# Fitting a nanobody to a loop-rich site on a DUF4283 protein

The site on this DUF4283 domain-containing protein from Pentapetalae poses a mixed chemical problem. Two adjacent phenylalanines sit in a loop among polar and charged residues, so a binder has to cover greasy rings without stranding nearby polar groups away from water.

Target sequence: MEELITRGLGKTKIGMVNMEESDLTQWKRYGEIIHIHFERVSKFFSWHDLFPEWIDEEEDTEVPACPEIPMPDFESLEKLDLVIVKLPCKYPEEGWRREVLRLQVNLVAANLVVKKVKTDWTWKSKVLFWSKCQPMIEIFRCDDMEKREGDWWLYRPEVVRLQQKLNLPIGSCNLALPLWAPQGETYKRKALSLA

Starting nanobody: QVQLQESGGGLVQPGGSLRLSCAASGLTFSSTNMGWFRQAPGKEREFVAMIGGYVPVTDYADSVKGRFTISRDNGKNTVYLQMDSLKPEDTAVYYCAAIKPTLYDTVTTDDVYSWGQGTQVTVSS

Computed backbone of the complex, before any changes:
């Protein structure tokens, strides 16, 4: 674990995503901890609510409403040297890969890497995942993985490529989040009109 | 047309148990979030419990955690509320609800698109 971080300087700014207070204490010796706050998506909100299936509705020509997945207030955050992310992880079971909370945490991590984590001279940024589960390959490419040690996954994504991926539409919804949306546009939205 | 029919209410002594049932029709039950709300005299209708349609999760108001259990039977299009260790403050009209998909865990009456007629639960000596 400590070898994966490769830093010993107490000046390091470390963003922490989806971590418990007890987890944060053990990291304080490695630098200044910045807890990344965001409103968690409801455990009742399903993949089908976000990505409705249209194959069986041949006459449906309306564009479905797409709710915005809640994100941190990126404008209020300072630049970071590293982000550490505790990924939601069920043991490999059919269907768990389609949990919206899992997607949300992966998107928070990806947006932080693009917007707030300092790049090195190769235009890559560090993100460290803590989980039995791999980061979503749809977002974090396997070839961006530098090292794995137990439940720790060190990634060095190229920021431009990750930004381009975040701008692509996914399913019926555009997952590209407003990079500088006014604060009022980050509040909750009504349930989808499909119901 | 969505129809929700509650049953199982009644009078029970403190510490007793009741099981409420709600038969649903006019909706795709297996994908619908279902819940229970209650309204005591002079109070606003408040959330009690919810069970997911697509996602097999449950949630409860703090006042009933550990005492109430929500469940569903998709084969019978029925949602249940098992109420154990009943207290006088549980006295209310209990309403079955069909709930819209919501981004946030806080569920209010605005998130309900169909209500049952209600069933009275009275907890008294």
């Amino acid at each position: 674990m400590e070898e994966l971080i490769t830093r010993g300087l107490g000046k390091t700014k470390i963003g922490m995503v989806n971590m418990e207070e007890s987890d944060l204490t053990q990291w304080k010796r490695y630098g200044e901890i910045i807890h990344i706050h965001f409103e968690r998506v409801s455990k009742f909100f399903s993949w089908h609510d976000l990505f409705p299936e249209w194959i069986d509705e041949e006459e449906d020509t309306e564009v479905p409403a797409c709710p915005e997945i809640p994100m941190p207030d990126f404008e209020s955050l300072e630049k970071l040297d590293l982000v550490i992310v505790k990924l939601p992880c069920k043991y490999p079971e059919e269907g768990w890969r389609r949990e919206v909370l899992r997607l949300q945490v992966n998107l928070v991590a990806a947006n932080l890497v693009v917007k707030k984590v300092k790049t090195d001279w190769t235009w890559k940024s560090k993100v460290l995942f803590w989980s039995k589960c791999q980061p979503m390959i749809e977002i974090f490419r396997c070839d961006d993985m530098e090292k794995r040690e137990g439940d720790w996954w060190l990634y060095r994504p190229e920021v431009v490529r990750l930004q381009q991926k975040l701008n692509l539409p996914i399913g019926s919804c555009n997952l590209a989040l407003p990079l500088w949306a006014p604060q009022g546009e980050t509040y909750k939205r009504k349930a989808l009109s499909l119901a | 047309q969505v129809q929700l029919q509650e049953s199982g209410g009644g009078l029970v002594q403190p510490g007793g148990s009741l099981r409420l049932s709600c038969a649903a029709s006019g909706l795709t039950f297996s994908s619908t979030n279902m819940g229970w709300f209650r309204q005591a005299p002079g109070k606003e209708r408040e959330f009690v419990a919810m069970i997911g349609g697509y996602v097999p999760v449950t949630d409860y108001a703090d006042s009933v955690k550990g005492r109430f259990t929500i469940s569903r039977d998709n084969g019978k299009n029925t949602v249940y509320l098992q109420m154990d260790s009943l207290k006088p403050e549980d006295t209310a009209v209990y309403y079955c609800a069909a709930i819209k998909p919501t981004l946030y865990d806080t569920v209010t009456t605005d998130d309900v698109y169909s209500w049952g007629q209600g069933t009275q639960v009275t907890v008294s000596s």

Numbering runs sequentially along each chain, with no antibody scheme. Every structure and binding effect here comes from calculation rather than experiment. Each variant is compared with the parent sequence, meaning the best design up to that point, and all substitutions are in the nanobody.

## The target's phenylalanine pair

N33Y replaces a CDR1 asparagine that only grazes target Phe44. Predicted affinity falls below that of the parent sequence. The variant has no reliable pose, so contacts cannot tell us why, and Asn33 stays.

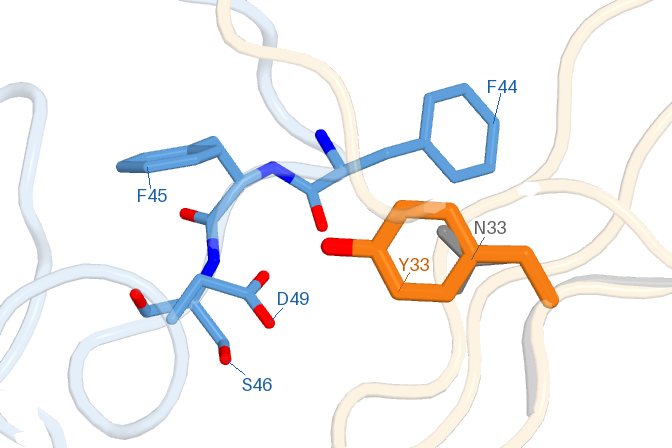
N33Y overlaid on the parent pose near target Phe44 and Phe45, with the old side chain gray, the new one orange and target residues blue. Here and below, any dashes link polar atoms that lie close in one sampled model; the description keeps to bonds found in a majority of the models.

L103D changes a CDR3 leucine that lies against target Phe45 and Pro67 and shares a backbone hydrogen bond with target Ser42. Modelled binding weakens, and no dependable pose emerges. A carboxylate is probably too costly to strip of water on this nonpolar patch.

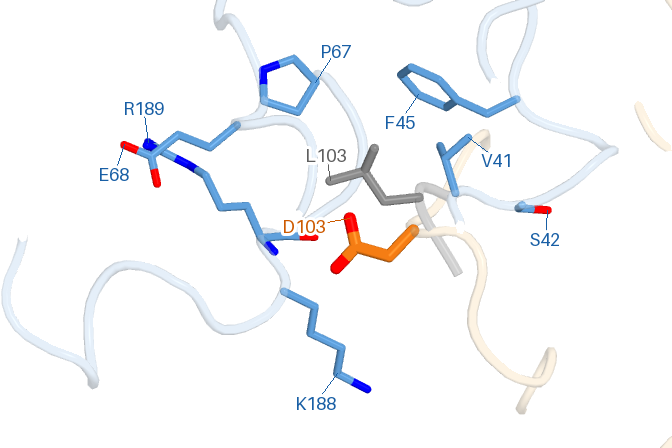
L103D overlaid on the parent pose, with target Ser42, Phe45 and Pro67.

M50L alters a CDR2 methionine resting on target Phe44. Computationally, the variant binds less favorably than the parent sequence, and its placement is uncertain. Both residues are hydrophobic, so the branched leucine may simply fit the ring less well than flexible methionine.

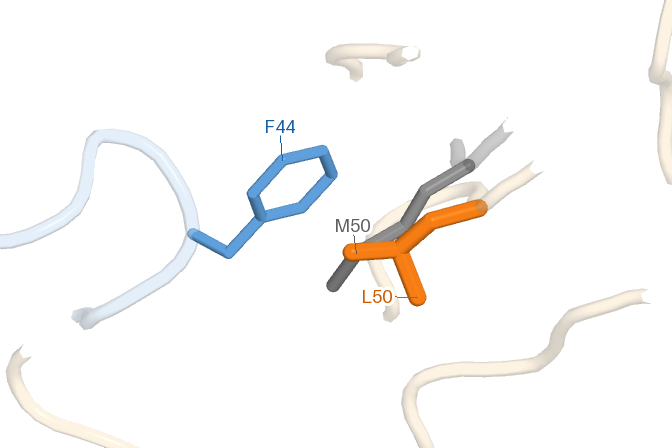
M50L beside target Phe44.

V55L lengthens a CDR2 valine that contacts target Ser46. Per the model, binding moves upward. Leu55 keeps that contact and also reaches target Phe44, plausibly covering more nonpolar surface. This variant becomes the parent sequence.

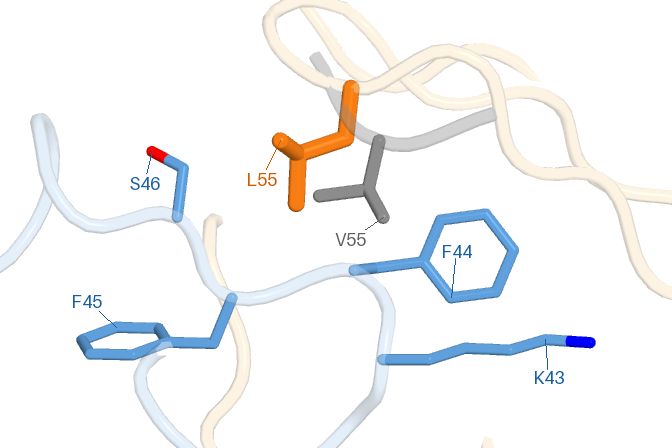
V55L with target residues Lys43 through Ser46.

L103P returns to Leu103, now touching target Val41, Phe45 and Pro67 and still bonded to the Ser42 backbone. Predicted affinity rises above that of the parent sequence. Pro103 retains the hydrogen bond and trades target Val41 for Pro70, while nanobody Asp59 stops packing against target Lys43. Proline likely suits this ring-lined patch and may also stiffen CDR3. It is carried forward.

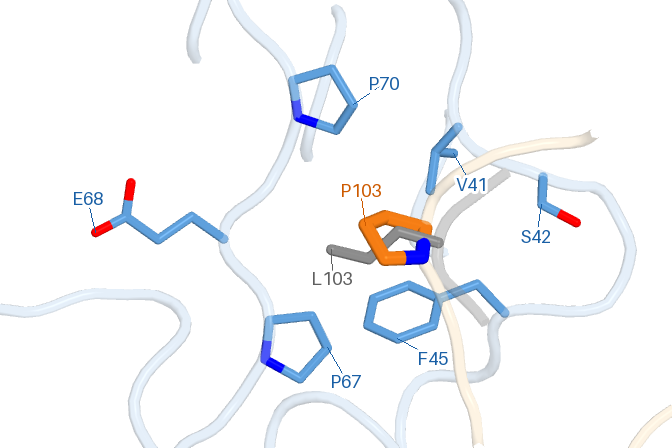
L103P among target Val41, Ser42, Phe45, Pro67 and Pro70.

## The margins of the aromatic patch

I51M swaps a CDR2 isoleucine that hardly meets target Phe44. Modelled binding is essentially unchanged. Methionine is just as peripheral, which probably explains the indifference, and Ile51 stays.

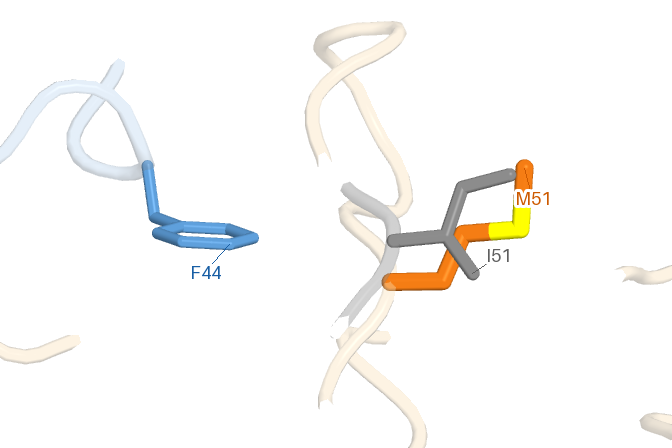
I51M near target Phe44.

P101A trims a CDR3 proline lying against target Phe45 and Asp49. The variant is computed to bind comparably to the parent sequence. Alanine reaches both partners, suggesting that a small nonpolar residue suffices here. With no gain, Pro101 remains.

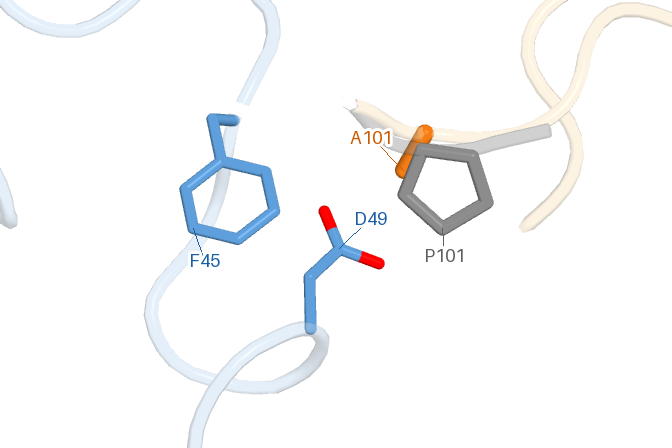
P101A with target Phe45 and Asp49.

N33L revisits Asn33 and its glancing contact with target Phe44. Predicted binding moves neither up nor down. Leucine does settle against Phe44, but nanobody Pro101 loses target Phe45, so the two effects may cancel. The substitution is dropped.

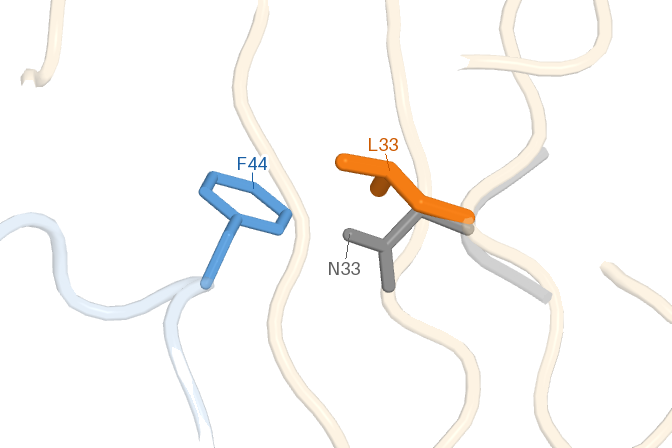
N33L beside target Phe44.

I51L/L55F/T102L changes three residues: Ile51 brushes target Phe44, Leu55 rests on Phe44 and Ser46, and CDR3 Thr102 skims target Ser42 and Phe45. Predicted affinity lands far below that of the parent sequence, with no trustworthy pose. Extra bulk at 55 or 102 could crowd the loop, but no single substitution can be blamed.

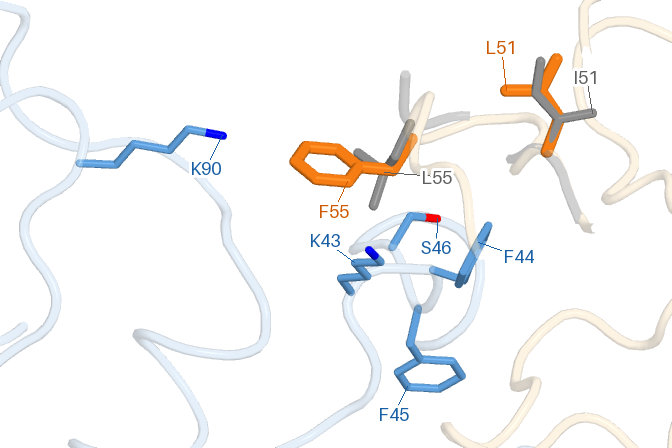
L55F and I51L overlaid on the parent pose, near target Lys43 through Ser46.

## The acidic flank and the CDR2 face

T32Y/N33Y/K100R replaces Thr32 in CDR1 and Lys100 in CDR3, neither in steady contact with the target, along with Asn33 at the edge of target Phe44. Modelled binding improves, and this becomes the parent sequence.

The pose shifts. Tyr32 hydrogen-bonds to target Asp60, and Arg100 forms a salt bridge with target Glu62. Tyr33 lies against target Phe44 and hydrogen-bonds to the backbone of Phe44 and Phe45. In exchange, nanobody Tyr54, Leu55 and Val57 lose their packing on target Ser46, Phe44 and Lys43, respectively. N33Y alone was unfavorable in the starting design, so its value apparently depends on the surrounding sequence. The gain belongs to the three substitutions together.

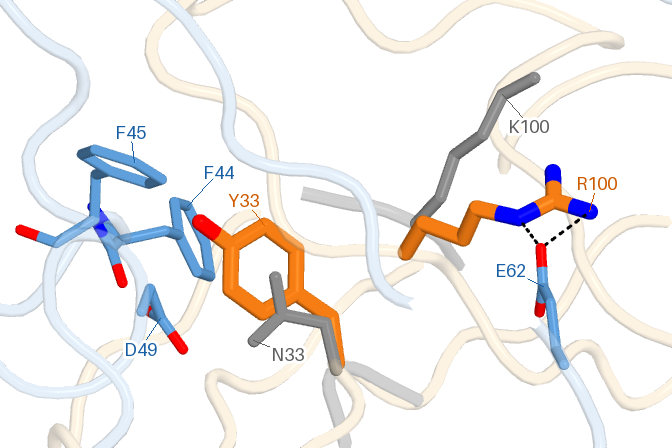
N33Y and K100R with target Phe44, Phe45, Asp49 and Glu62, the old binder overlaid on the new pose.

D111E extends a CDR3 aspartate that is salt-bridged to target Arg189. Computationally, the variant binds about as well as the parent sequence. Glu111 finds no steady partner, nanobody Val57 regains target Lys43, and nanobody Thr58 loses its backbone hydrogen bond to that lysine. The salt bridge appears dispensable, though Asp111 is kept.

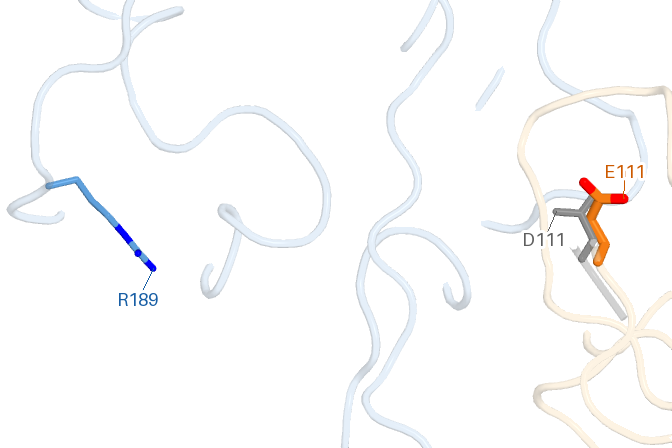
D111E with target Arg189.

M50Q puts an amide in place of Met50, which still lies on target Phe44. Per the model, binding drops sharply. Gln50 also touches the ring, but the pose moves and the bond from nanobody Thr58 to target Lys43 disappears. Taken with M50L, this suggests that the position needs methionine's unbranched shape and its nonpolar character together.

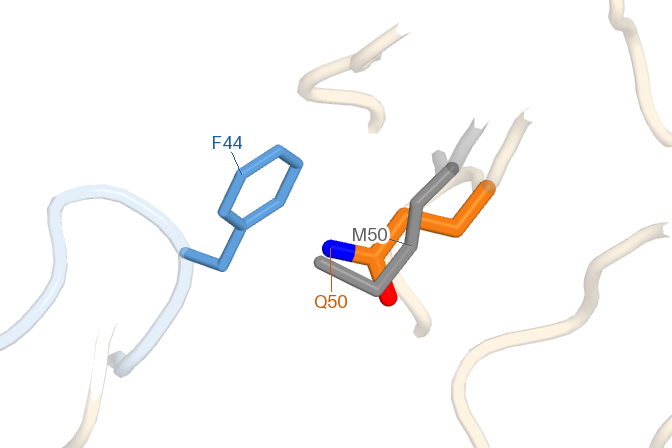
M50Q against target Phe44.

## CDR3 and the edges of the site

D105Q replaces a CDR3 aspartate that by now makes only faint contact with target Glu39, Ser42 and Lys43. Predicted affinity stands above that of the parent sequence. Gln105 hydrogen-bonds through its backbone to target Glu39 and also bonds to the backbone of target Arg40. The longer, neutral amide can donate hydrogen bonds, and it may relieve repulsion from Glu39. It is carried forward.

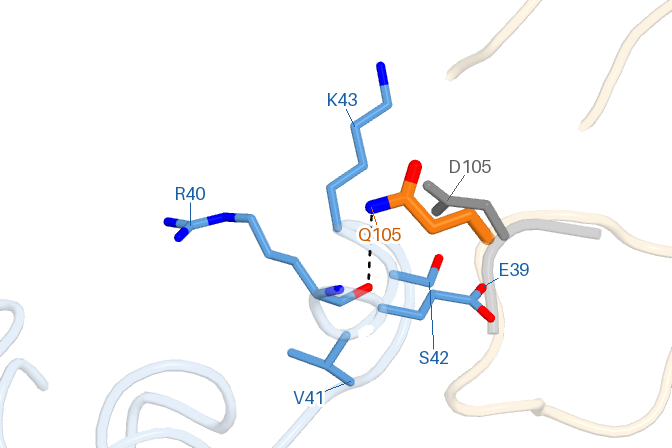
D105Q along target residues Glu39 through Lys43.

R100S removes the arginine paired with target Glu62. Modelled binding is greatly weakened, and no convincing pose remains. Serine has neither the reach nor the charge for that bridge. Since the earlier lysine made no steady contact, arginine's broad guanidinium group may matter as well as its charge.

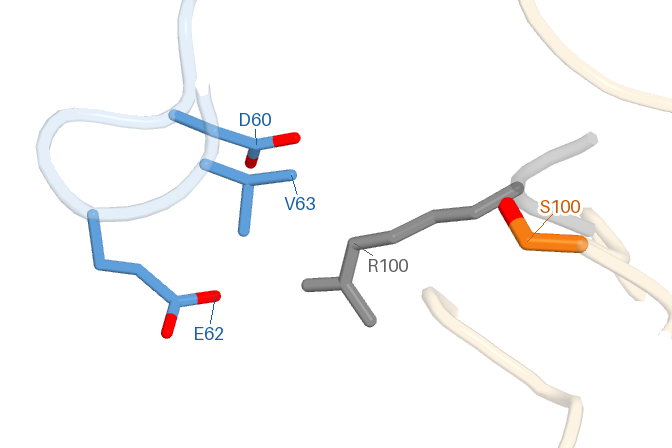
R100S overlaid on the parent pose, near target Asp60, Glu62 and Val63.

Y54F takes the hydroxyl off a CDR2 tyrosine that contacts target His48 and Asp49. The variant is computed to bind comparably to the parent sequence. Phe54 keeps His48 and loses Asp49, so the hydroxyl seems to add little. Tyr54 stays.

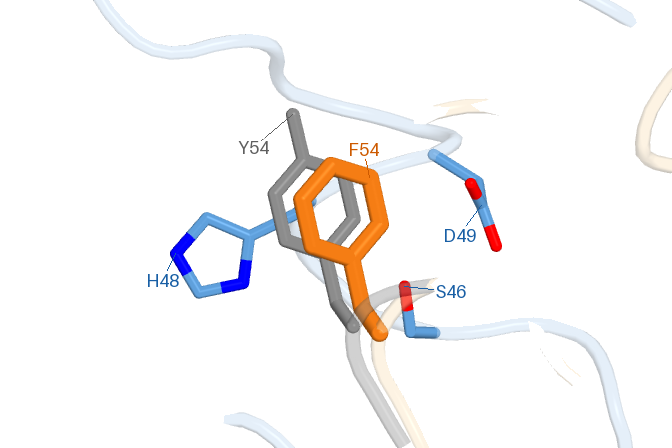
Y54F with target Ser46, His48 and Asp49.

P103N replaces the proline that nestles against target Phe45, Pro67 and Pro70 and bonds to the Ser42 backbone. Predicted binding moves steeply downward, leaving no credible pose. Asparagine is neutral, so charge alone is unlikely to explain the earlier aspartate result. The patch more likely disfavors small polar side chains generally.

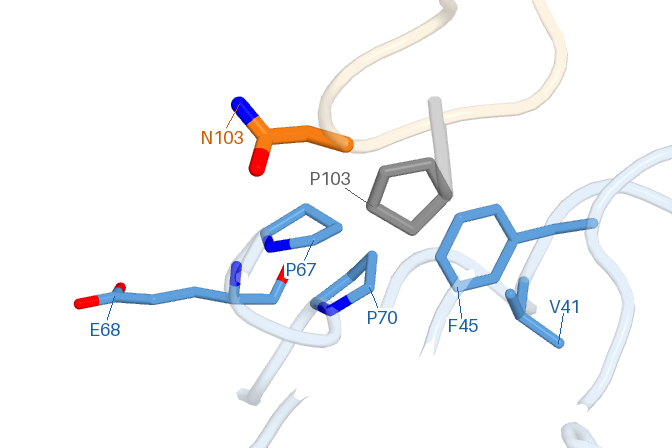
P103N overlaid on the parent pose, among target Phe45, Pro67 and Pro70.

Y113K changes a CDR3 tyrosine that just brushes target Asp60. Predicted affinity is level with that of the parent sequence. Lys113 does form a salt bridge with Asp60, but an ion pair at the rim may barely repay the water it displaces. Tyr113 is retained.

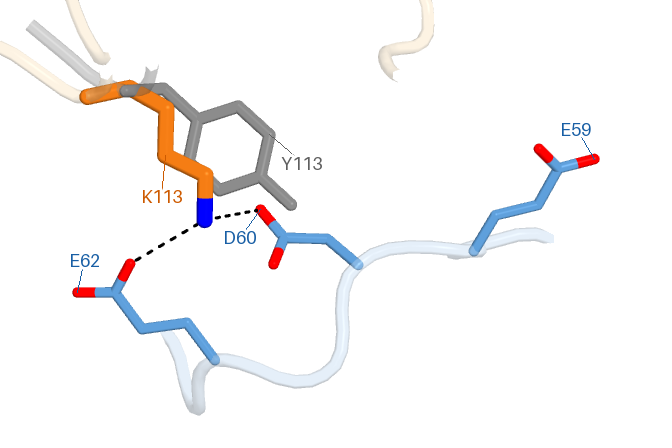
Y113K near target Glu59, Asp60 and Glu62.

## The assembled interface

The best design carries T32Y/N33Y/V55L/K100R/L103P/D105Q. It is predicted to bind far better than the starting nanobody, with a confidently modelled interface.

Final sequence: QVQLQESGGGLVQPGGSLRLSCAASGLTFSSYYMGWFRQAPGKEREFVAMIGGYLPVTDYADSVKGRFTISRDNGKNTVYLQMDSLKPEDTAVYYCAAIRPTPYQTVTTDDVYSWGQGTQVTVSS

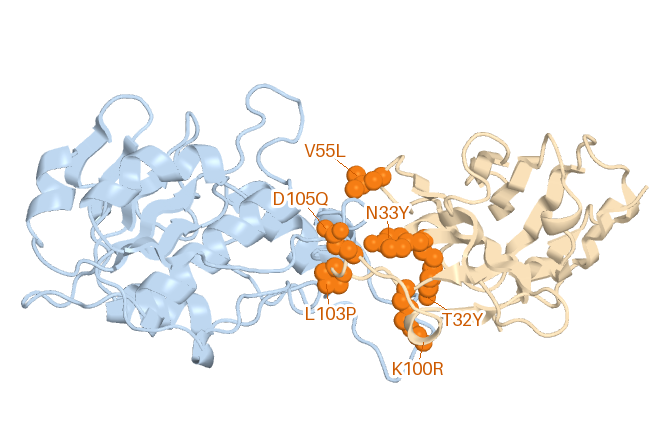
The final complex, with the target pale blue, the nanobody pale orange and the side chains that differ from the start as orange spheres.

## What the target wants from a binder

The predictions favor nonpolar cover for both target phenylalanines. Phe44 is met by nanobody Met50, Tyr33, Val57 and Asp59, with methionine preferred at 50 and tyrosine at 33 favorable only in combination. Phe45 takes a small nonpolar residue at 101 and, best of those tried, proline at 103, which also meets target Pro67 and Pro70 and pairs with the Ser42 backbone.

Around that core, the predictions favor arginine at 100 for target Glu62, glutamine at 105 for target Glu39 and Arg40, and leucine over valine at 55. Either tyrosine or phenylalanine serves at 54, against target His48.

They argue against aspartate or asparagine at 103, leucine or glutamine at 50, serine at 100, and the I51L/L55F/T102L combination. Salt bridges need judging individually: the one to target Glu62 appears central, while those to Asp60 and Arg189 make little computed difference.